# Binding a tyrosine-marked groove with a nanobody: residue changes, round by round

The residue that gives this site its character is a tyrosine on a target helix. It offers a flat ring and a polar hydroxyl in the same place, so a binder can meet it with grease, with a hydrogen bond, or with both. Around it lie other helix residues, a strand with an exposed tryptophan, and loops carrying acidic and basic side chains. The target is a bacterial DUF4440 domain-containing protein, and the binder is a nanobody.

The structures here are computed, and so is the direction of every binding change; no measurement has confirmed any of it.

Target sequence: MSLAPIGLALLLFSPQPQPQDQAPVPSPRDVASIEAVVAAVYDVISGPKGEPRDWDRFRSLFVPDARLIPVVVGPEGGATVRVLGVEDYILLADRAMAADGFFEREISRKVDRFGKLAHVFSTYESRRDEADLEPFARGINSFQLLDTGDGGWRVVTIYWDAERPDAPIPDAYLPPAAGPSPDRP

Starting nanobody sequence: QVQLVESVGGLVQPGDSLRLSCAASGPNFDSYTMAWFRQVPGKEREFVSHILPKGFTSYADSVEGRFTISRDSAKRTVYLQMNTLAPEDTAAYYCAAYRGGNILIRFFLDGYSWGQGTLVTVSS

The predicted pose of the binder on its target:
């Protein structure tokens, strides 16, 4: 009976680079508050036709594995979602925005915060040209945010739906109506 | 449920123009984003143009400046005016409709209702 020598190879564990080690560092002003990080998202995606967006700035606003999730409403009114990573979103948005100018701005905000999380229900308007009197679209971005502490705020998820005639934005999520100004006779 | 019927396409020469129309049946035409897509055999269906409910238009780079999308609410019809046609415009053209104004919808084909398609051939 012959026993062959059995070499037991110990598997060497190498540390893998953390995804955060590869992400761009945000400007501190972009992530200093809930309001700042939401405003930075709107600002970075806005610009005229053919102007490249600062996608490194965009990447810096999100946690690793963050998701961007549009609602898609099908022909019979059923809804689904598309779950996009940050790079998936950049690819699609860069192509759409190269074809047209795109300016998105917040018109109303509702904020809930508990501990390290915040939720922002942010009503947006989208314009092709910043000077357009009427937006071509409105909707609501549902932001889920993380307070990282010393690193500032980050987006965990943006989940959104666009307004439709059969789903108007409720008044609670619109700016207050301006009252009429008195005029002098 | 919306149903979509494209006009007859055609065989044309390079440099010619052709206008496609698509009749939509069903209620709420004014709430749809109307779109045109095209497909060459063996390739994925590609976006050509759309027009949102409020009339905002967008075009693929390959057709911008040559093609014009429009809609007529009274006739429940969307049009594609195709000018300066070239052999690379040869494809089956599909009318499509989506509820709402999501600008990324051009990338999510399963959100659309589809017509049967119509063939446009540009000879070389």
């Amino acid at each position: 009976m012959s026993l062959a020598p059995i070499g037991l190879a110990l598997l060497l564990f190498s540390p893998q680079p953390q995804p955060q080690d590869q992400a761009p560092v945000p400007s501190p002003r972009d992530v200093a508050s809930i309001e700042a990080v939401v405003a930075a998202v709107y600002d970075v995606i806005s610009g005229p036709k053919g102007e490249p967006r600062d996608w490194d700035r965009f990447r810096s606003l999100f946690v690793p594995d963050a998701r961007l999730i549009p609602v898609v409403v099908g022909p019979e009114g059923g809804a689904t979602v598309r779950v996009l990573g940050v790079e998936d979103y950049i690819l699609l948005a860069d192509r759409a925005m190269a074809a047209d100018g795109f300016f998105e701005r917040e018109i109303s905000r509702k904020v809930d915060r508990f501990g390290k999380l915040a939720h922002v229900f942010s009503t947006y308007e989208s314009r092709r040209d910043e000077a357009d009197l009427e937006p071509f679209a409105r909707g609501i971005n549902s932001f889920q945010l993380l307070d990282t502490g010393d690193g500032g705020w980050r987006v965990v998820t943006i989940y959104w739906d666009a307004e439709r005639p059969d789903a108007p934005i409720p008044d609670a999520y619109l700016p207050p109506a301006a009252g009429p100004s008195p005029d002098r006779p | 449920q919306v149903q979509l019927v494209e006009s007859v396409g055609g065989l044309v020469q390079p440099g010619d123009s052709l206008r496609l129309s698509c009749a939509a049946s069903g209620p709420n035409f004014d709430s749809y984003t109307m779109a045109w897509f095209r497909q060459v055999p063996g390739k994925e269906r590609e976006f050509v143009s759309h027009i949102l409910p409020k009339g905002f238009t967008s075009y693929a780079d390959s057709v911008e400046g040559r093609f014009t999308i429009s809609r007529d609410s009274a006739k429940r019809t969307v049009y594609l005016q195709m000018n300066t046609l070239a052999p690379e415009d040869t494809a089956a053209y599909y009318c499509a409709a989506y509820r709402g104004g999501n600008i990324l919808i051009r990338f999510f084909l399963d959100g659309y209702s589809w017509g049967q398609g119509t063939l446009v051939t540009v000879s070389s």

Numbering simply runs along each chain as shown, so it won't match the usual antibody schemes. The tyrosine above is target Tyr89. In the starting model, binder Leu104 sits against it and against target Trp160. Nearby, binder Phe107 and Phe108 cover target Leu92, while binder Asp110 forms a salt bridge with target Arg82. Most of these contacts come from the long third CDR loop, CDR3. Each change below is made on the baseline, meaning the best design so far.

## Round 1: Phe107→Gly

Taken on its own, Phe107→Gly is predicted to disfavor binding, so the baseline stays as it is. Position 107 is in CDR3, where the phenylalanine lies against target Leu92, Arg95 and Ala96, all on one helix. Glycine has no side chain, and the model shows no steady target contact from it. Binder Leu104 picks up target Ala93, but that doesn't appear to make up the difference. The likely reason is simple: a large nonpolar surface has gone and nothing of similar size replaces it.

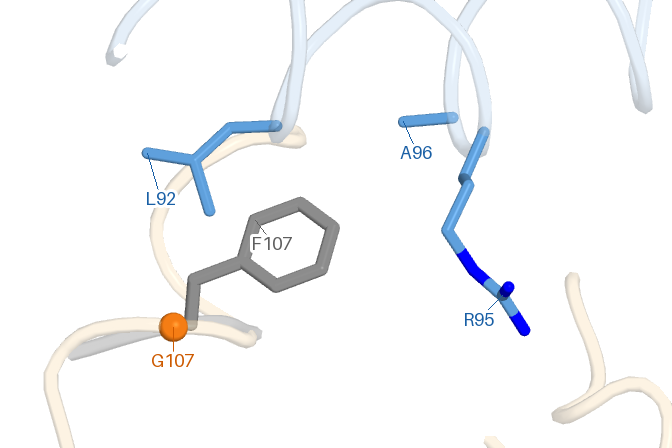
Close-up of Phe107→Gly, with the old side chain in gray, the new residue in orange, and target Leu92, Arg95 and Ala96 in blue. The close-ups each come from a single predicted structure, whose polar contacts are dashed; the discussion ignores those that don't recur across predictions.

## Round 2: Ile103→His

The binder bearing Ile103→His is predicted to outperform the running best, and it becomes the new baseline. Ile103 is in CDR3 and rests on two target aromatics, Phe102 and Phe136. Histidine keeps the contact with Phe102, gives up Phe136, and gains a hydrogen bond to target Tyr89. Elsewhere, binder Arg106 forms a salt bridge with target Asp100, and binder Leu104 reaches target Ala93. A plausible reading is that histidine suits this mixed spot because it is both aromatic and polar, whereas isoleucine can offer only grease.

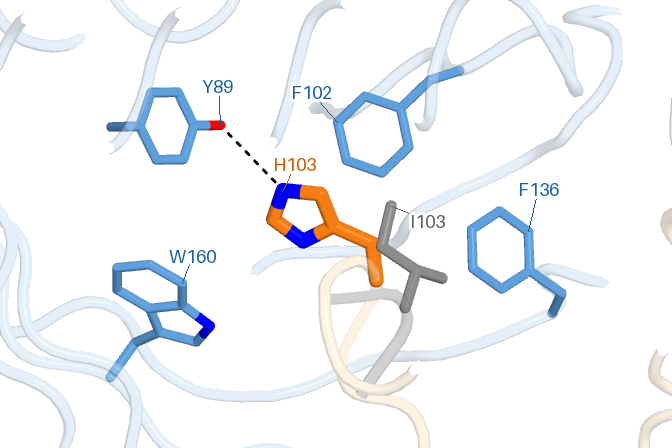
Close-up of Ile103→His, showing target Tyr89, Phe102, Phe136 and Trp160.

## Round 3: Ser113→Met

With Ser113→Met, this binder is predicted to grip the target about the same, and the baseline is kept. Ser113 sits late in CDR3, at the edge of the interface, with only a glancing approach to target Pro75. Methionine is longer and greasier, and it does settle against that proline. The extra contact brings no predicted gain, perhaps because one nonpolar touch at the rim adds little.

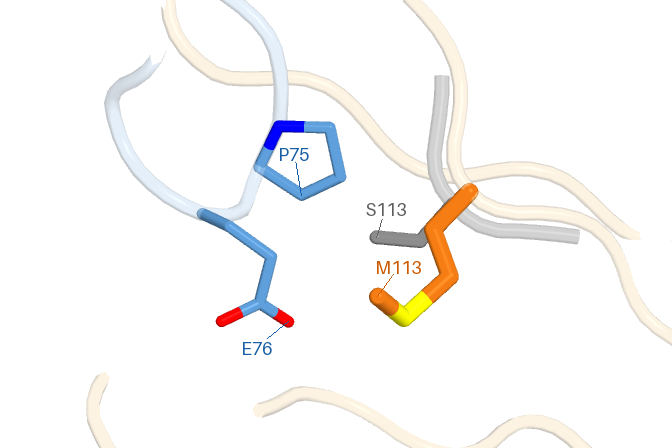
Close-up of Ser113→Met, showing target Pro75 and Glu76.

## Round 4: His103→Pro with Gly111→Tyr

For binding to the target, His103→Pro together with Gly111→Tyr is predicted to be strongly harmful. The baseline stays. At 103, proline still touches target Phe102 but loses the hydrogen bond to target Tyr89. At 111, also in CDR3, glycine merely skirts the strand and loop around target Val72 to Pro75, while tyrosine lies across target Val72, Thr80 and Arg82. Binder Phe108 loses its contacts with target Pro70 and Val72. The new tyrosine may be displacing that phenylalanine, and proline cannot replace histidine's polar contact. Since the two changes came together, the damage can't be assigned to either one.

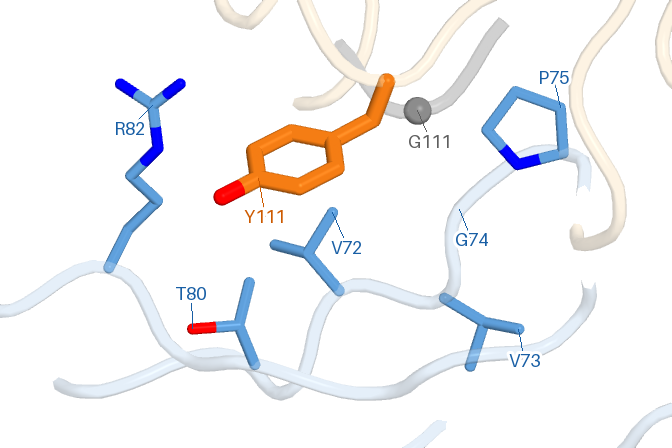
Close-up of Gly111→Tyr, showing target Val72, Val73, Gly74, Pro75, Thr80 and Arg82.

## Round 5: Tyr59→Leu

For the binder in complex with the target, the Tyr59→Leu variant is predicted to be an affinity-neutral change, so the baseline doesn't move. Tyr59 is in CDR2 and comes only marginally near target Ala99, at the helix end. Leucine is in the same situation. Swapping an aromatic side chain for an aliphatic one probably matters little where neither has much to hold.

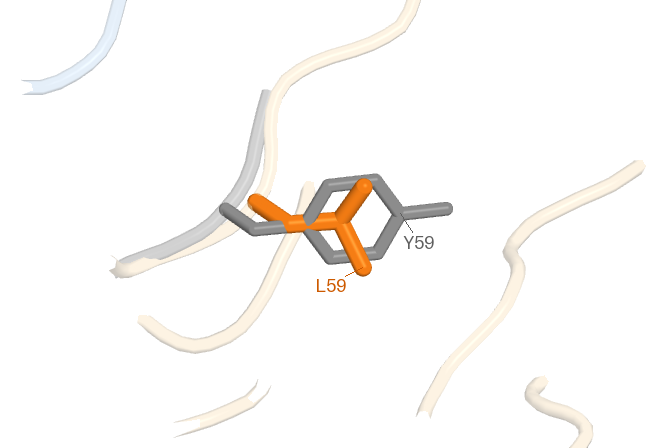
Close-up of Tyr59→Leu, where no target residue is close enough to be drawn.

## Round 6: Arg99→Lys

Arg99→Lys: no change in binding, by prediction, and the baseline is retained. Arg99 opens out from CDR3 toward target Arg164, Pro165 and Asp166, but in this baseline's model it makes only loose contact with them. Lysine keeps the positive charge and has a similarly slight contact, with target Arg164 alone. Like replaces like here, which fits the flat result.

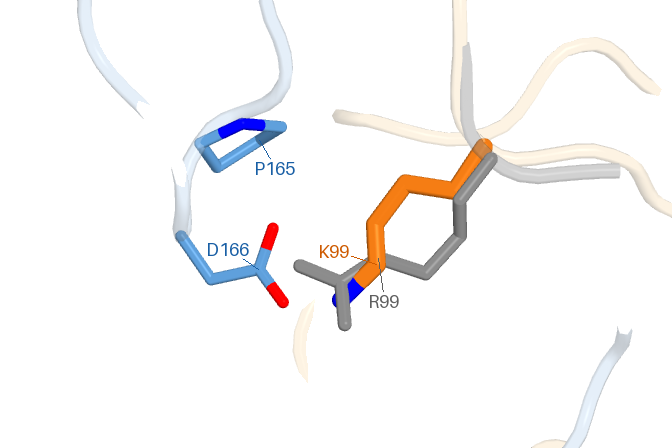
Close-up of Arg99→Lys, showing target Pro165 and Asp166.

## Round 7: Asn102→Asp

Taken on its own, Asn102→Asp is predicted to favor binding, and it is carried forward into the new baseline. Asn102 lies in CDR3 near target Pro70, Val71, Val72, Trp160 and Ala162 without a firm hold on any of them. Aspartate makes a hydrogen bond to target Trp160. The backbone of binder Phe107 also gains one to target Arg82. There are costs: binder Phe108 leaves target Leu92, and the salt bridge between binder Asp110 and target Arg82 is lost. The gain may come from the charged carboxylate, a strong hydrogen-bonding group, finding a polar partner on the tryptophan.

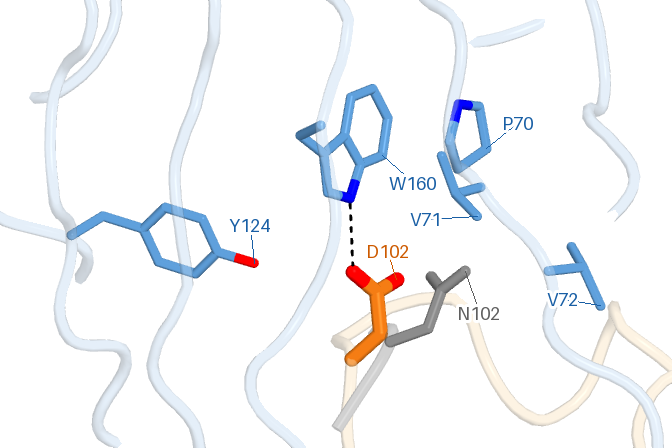
Close-up of Asn102→Asp, showing target Pro70, Val71, Val72, Tyr124 and Trp160.

## Round 8: Arg99→Leu with Tyr112→Asp

The binder bearing Arg99→Leu and Tyr112→Asp is predicted to underperform the running best by a wide margin, so the baseline stands. In this baseline Arg99 forms a salt bridge with target Asp166. Leucine can't, and it turns instead to target Val73, Gly74 and Pro75. Tyr112, further along CDR3, only grazes target Pro75, and aspartate does the same. Binder His103 no longer rests on target Tyr89, and binder Phe56 loses target Arg128. The interface seems to have shifted, but the contacts don't show which change is responsible.

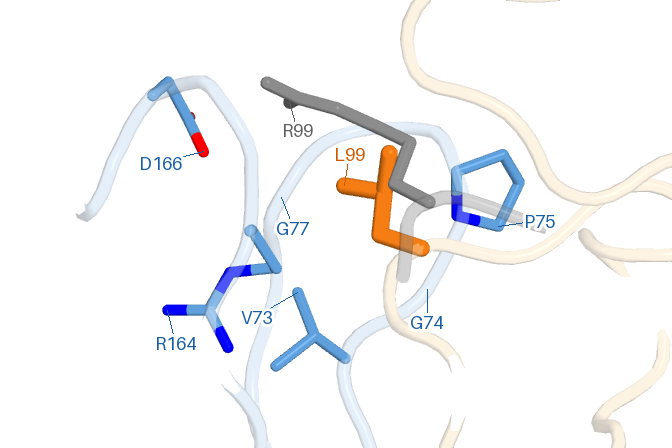
Close-up of Arg99→Leu, showing target Val73, Gly74, Pro75, Gly77, Arg164 and Asp166.

## Round 9: Phe107→Asn with Tyr112→Trp

With Phe107→Asn and Tyr112→Trp, this binder is predicted to grip the target far worse, and the baseline is kept. Before the change, Phe107 covers target Leu92 and Arg95, and its backbone hydrogen-bonds to target Arg82. Tyr112 has only a faint contact with target Pro75. The model doesn't settle on a reliable placement for the variant, so there are no new contacts to interpret. Asparagine is small and polar, a poor stand-in for a phenylalanine ring, but the tryptophan may share the blame.

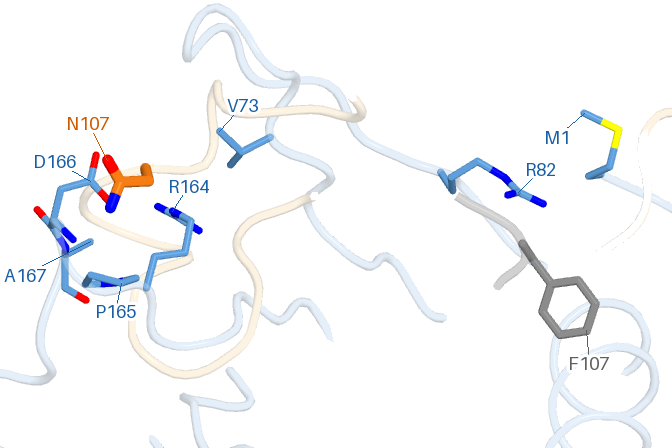
Close-up of Phe107→Asn, laid onto the earlier design's pose, with target residues including Arg82, Arg164, Pro165 and Asp166.

## Round 10: Arg99→Val with His103→Ile

For binding to the target, Arg99→Val plus His103→Ile is predicted to be harmful. The baseline is unchanged. Valine gives up the salt bridge to target Asp166 and settles on target Arg164 and Pro165. Isoleucine loses the hydrogen bond to target Tyr89 and sits on target Ala96 and Phe102. Losing that polar contact is a reasonable suspect, though the pair can't be separated here.

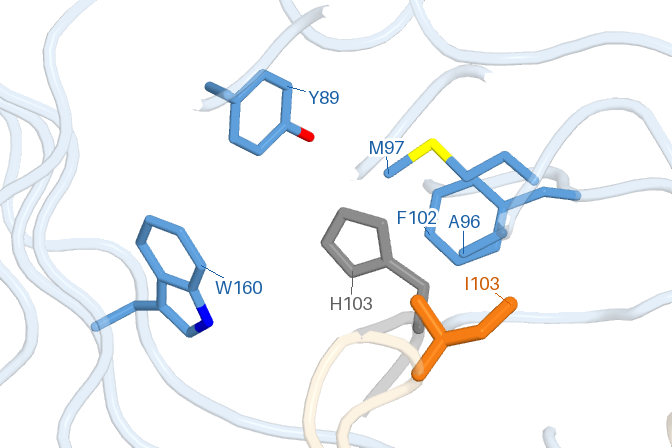
Close-up of His103→Ile, showing target Tyr89, Ala96, Met97, Phe102 and Trp160.

## Round 11: Arg106→Ile

For the binder in complex with the target, the Arg106→Ile variant is predicted to be an affinity-reducing change, and the baseline stays. Arg106, in CDR3, forms a salt bridge with target Asp100, in the loop after the helix. Isoleucine has no steady target contact. The salt bridge between binder Asp110 and target Arg82 returns, yet the prediction still falls. Most likely, an uncharged side chain leaves the aspartate without its partner.

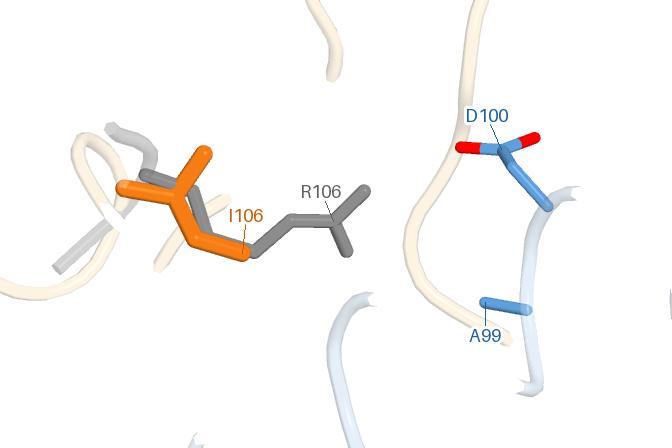
Close-up of Arg106→Ile, showing target Ala99 and Asp100.

## Round 12: Gly111→Val

Gly111→Val: a much worse binder, by prediction, so the baseline remains. Gly111 passes close to target Val72, Val73, Gly74 and Pro75 without a substantial contact. With valine, the model gives no dependable arrangement, so the contacts can't explain the drop. Crowding is one possibility, since even a modest side chain takes up space that glycine leaves empty.

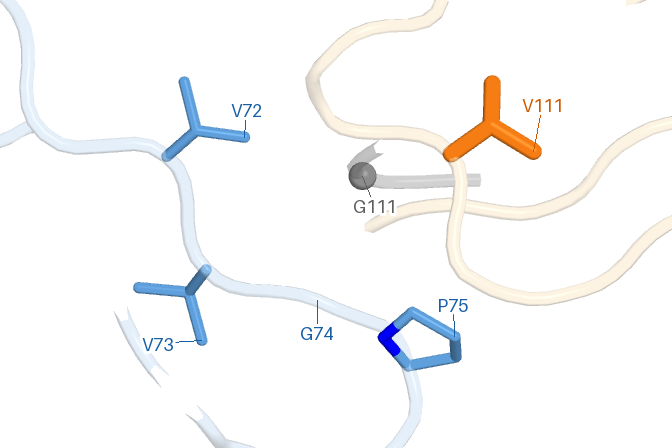
Close-up of Gly111→Val, laid onto the earlier design's pose, showing target Val72, Val73, Gly74 and Pro75.

## Round 13: Leu104→Thr

Taken on its own, Leu104→Thr is predicted to disfavor binding strongly. The baseline holds. Leu104 fills a nonpolar patch in CDR3's path, touching target Tyr89, Leu92 and Ala93. Threonine keeps only a trace of contact with Tyr89. Binder His50 also loses a hydrogen bond to target Arg128. Threonine is smaller and more polar than leucine, which probably suits this greasy patch poorly.

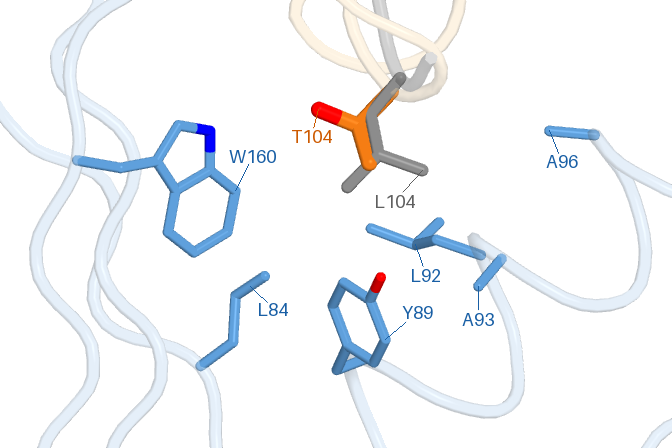
Close-up of Leu104→Thr, showing target Leu84, Tyr89, Leu92, Ala93, Ala96 and Trp160.

## Round 14: Phe107→Ile

The binder bearing Phe107→Ile is predicted to fall far short of the running best, and the baseline is kept. Isoleucine still touches target Leu92 but loses target Arg95, along with the backbone hydrogen bond to target Arg82. Binder Phe108 regains Leu92, and binder Asp110 regains its salt bridge with Arg82, without rescuing the result. Isoleucine is nonpolar too, so grease alone seems insufficient; the wider aromatic ring appears to matter.

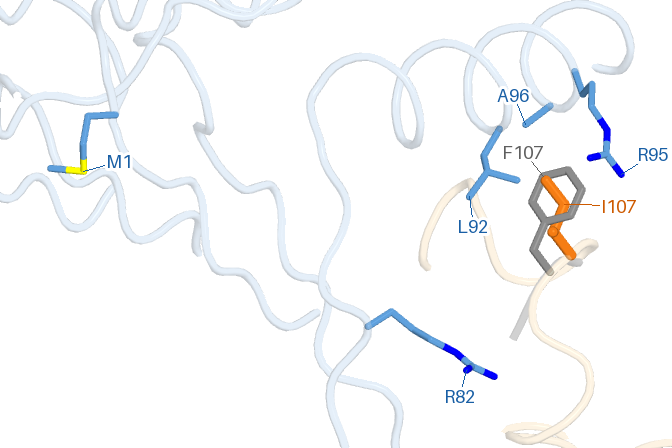
Close-up of Phe107→Ile, showing target Met1, Arg82, Leu92, Arg95 and Ala96.

## Round 15: Tyr98→Arg with Arg99→Leu

With Tyr98→Arg and Arg99→Leu, this binder is predicted to grip the target better, and both changes enter the new baseline. Tyr98, at the start of CDR3, has only a weak contact with target Val72 and Val73, and arginine makes no steady one. Leu99 replaces the salt bridge to target Asp166 with contacts on target Arg164 and Pro165, a different landing place from Round 8. Binder Phe108 regains target Leu92 and binder Asp110 regains target Arg82, while the Phe107 backbone hydrogen bond goes. Leucine's nonpolar surface plausibly suits the proline, but the pair shares the credit.

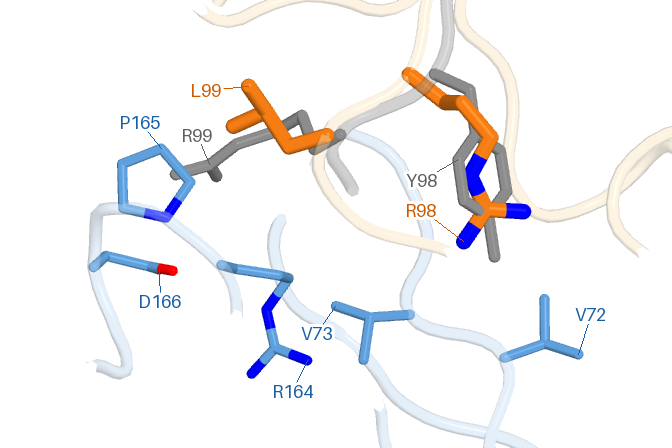
Close-up of Tyr98→Arg and Arg99→Leu, showing target Val72, Val73, Arg164, Pro165 and Asp166.

## Round 16: Phe107→Gln

For binding to the target, Phe107→Gln is predicted to be severely harmful, leaving the baseline in place. Glutamine still covers target Leu92 and Arg95, and it even adds a hydrogen bond to the backbone of Leu92. Around it, though, binder His103 loses its hydrogen bond to target Tyr89, binder Leu99 leaves target Pro165, and binder Lys54 loses the backbone of target Pro135. A polar, flexible chain probably can't replace the ring, even in the same place.

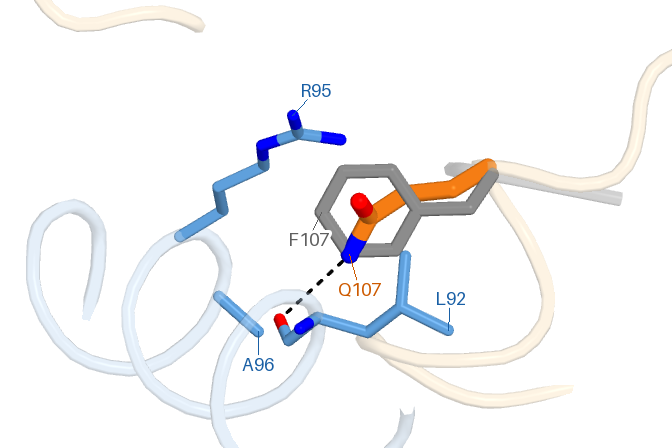
Close-up of Phe107→Gln, showing target Leu92, Arg95 and Ala96.

## Round 17: Gly101→Ser with His103→Ile

For the binder in complex with the target, the Gly101→Ser, His103→Ile variant is predicted to be an affinity-reducing change. The baseline stays. Gly101, in CDR3, lies loosely by target Ala137 and Ala162, and serine makes a firmer contact with Ala137. Isoleucine gathers target Ala96, Met97, Phe102 and Phe136 but loses the hydrogen bond to Tyr89. More nonpolar contact evidently doesn't offset whatever is lost, though this pair alone can't say which change costs more.

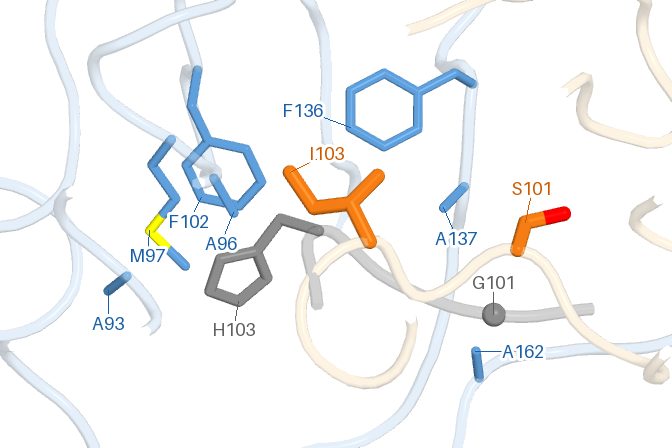
Close-up of Gly101→Ser and His103→Ile, with target residues including Ala96, Met97, Phe102, Phe136 and Ala137.

## Round 18: His103→Ile

His103→Ile: a far worse binder, by prediction, and the baseline is retained. Isoleucine again touches target Ala96, Met97 and Phe102, and again loses the hydrogen bond to target Tyr89. Binder Lys54 also loses its bond to the backbone of Pro135. With no second change to confuse matters, this supports the idea that position 103 needs a polar group.

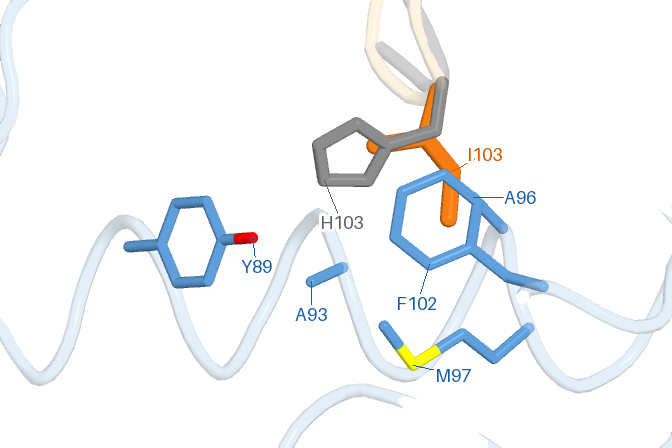
Close-up of His103→Ile, showing target Tyr89, Ala93, Ala96, Met97 and Phe102.

## The resulting design

The overall best is the Round 15 binder, predicted to be far better than the start. It carries Tyr98→Arg, Arg99→Leu, Asn102→Asp and Ile103→His.

Final nanobody sequence: QVQLVESVGGLVQPGDSLRLSCAASGPNFDSYTMAWFRQVPGKEREFVSHILPKGFTSYADSVEGRFTISRDSAKRTVYLQMNTLAPEDTAAYYCAARLGGDHLIRFFLDGYSWGQGTLVTVSS

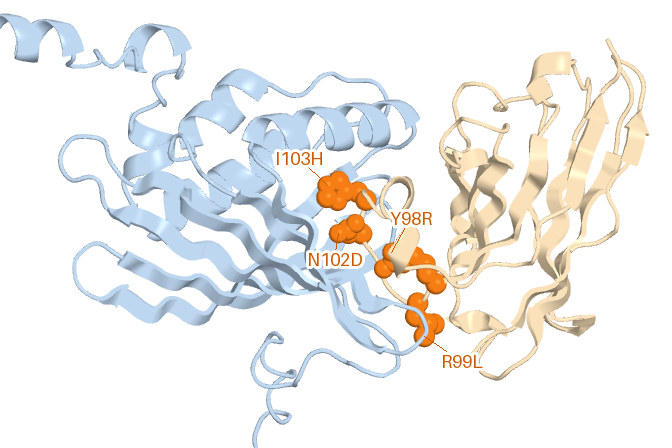
The whole final complex, with the target in pale blue, the binder in pale orange, and the side chains that differ from the start as orange spheres.

## What this target wants from a binder

The predictions favor a CDR3 that combines nonpolar bulk with a few well-placed polar groups. Position 107 wants phenylalanine: glycine, isoleucine and glutamine each fail alone, and asparagine fails in a pair. Position 104 wants a nonpolar side chain such as leucine against target Tyr89, Leu92 and Ala93. Position 103 favors histidine, which can touch target Phe102 and hydrogen-bond to Tyr89; isoleucine is predicted to be worse in every comparison.

At 102, aspartate is favored for its hydrogen bond to target Trp160. At 106, a positive charge is worth keeping opposite target Asp100. Position 99 is less clear: lysine matches arginine, and leucine's fate varies with its partner change and where it lands. Keep glycine at 111, where valine is predicted to do badly alone and tyrosine does badly in a pair. Positions 59 and 113 tolerate the changes tried, so they are unpromising places to look for gains.

Above all, avoid judging a change by its contact list alone. Glutamine at 107 and isoleucine at 103 both keep plenty of contact, yet both are predicted to weaken binding.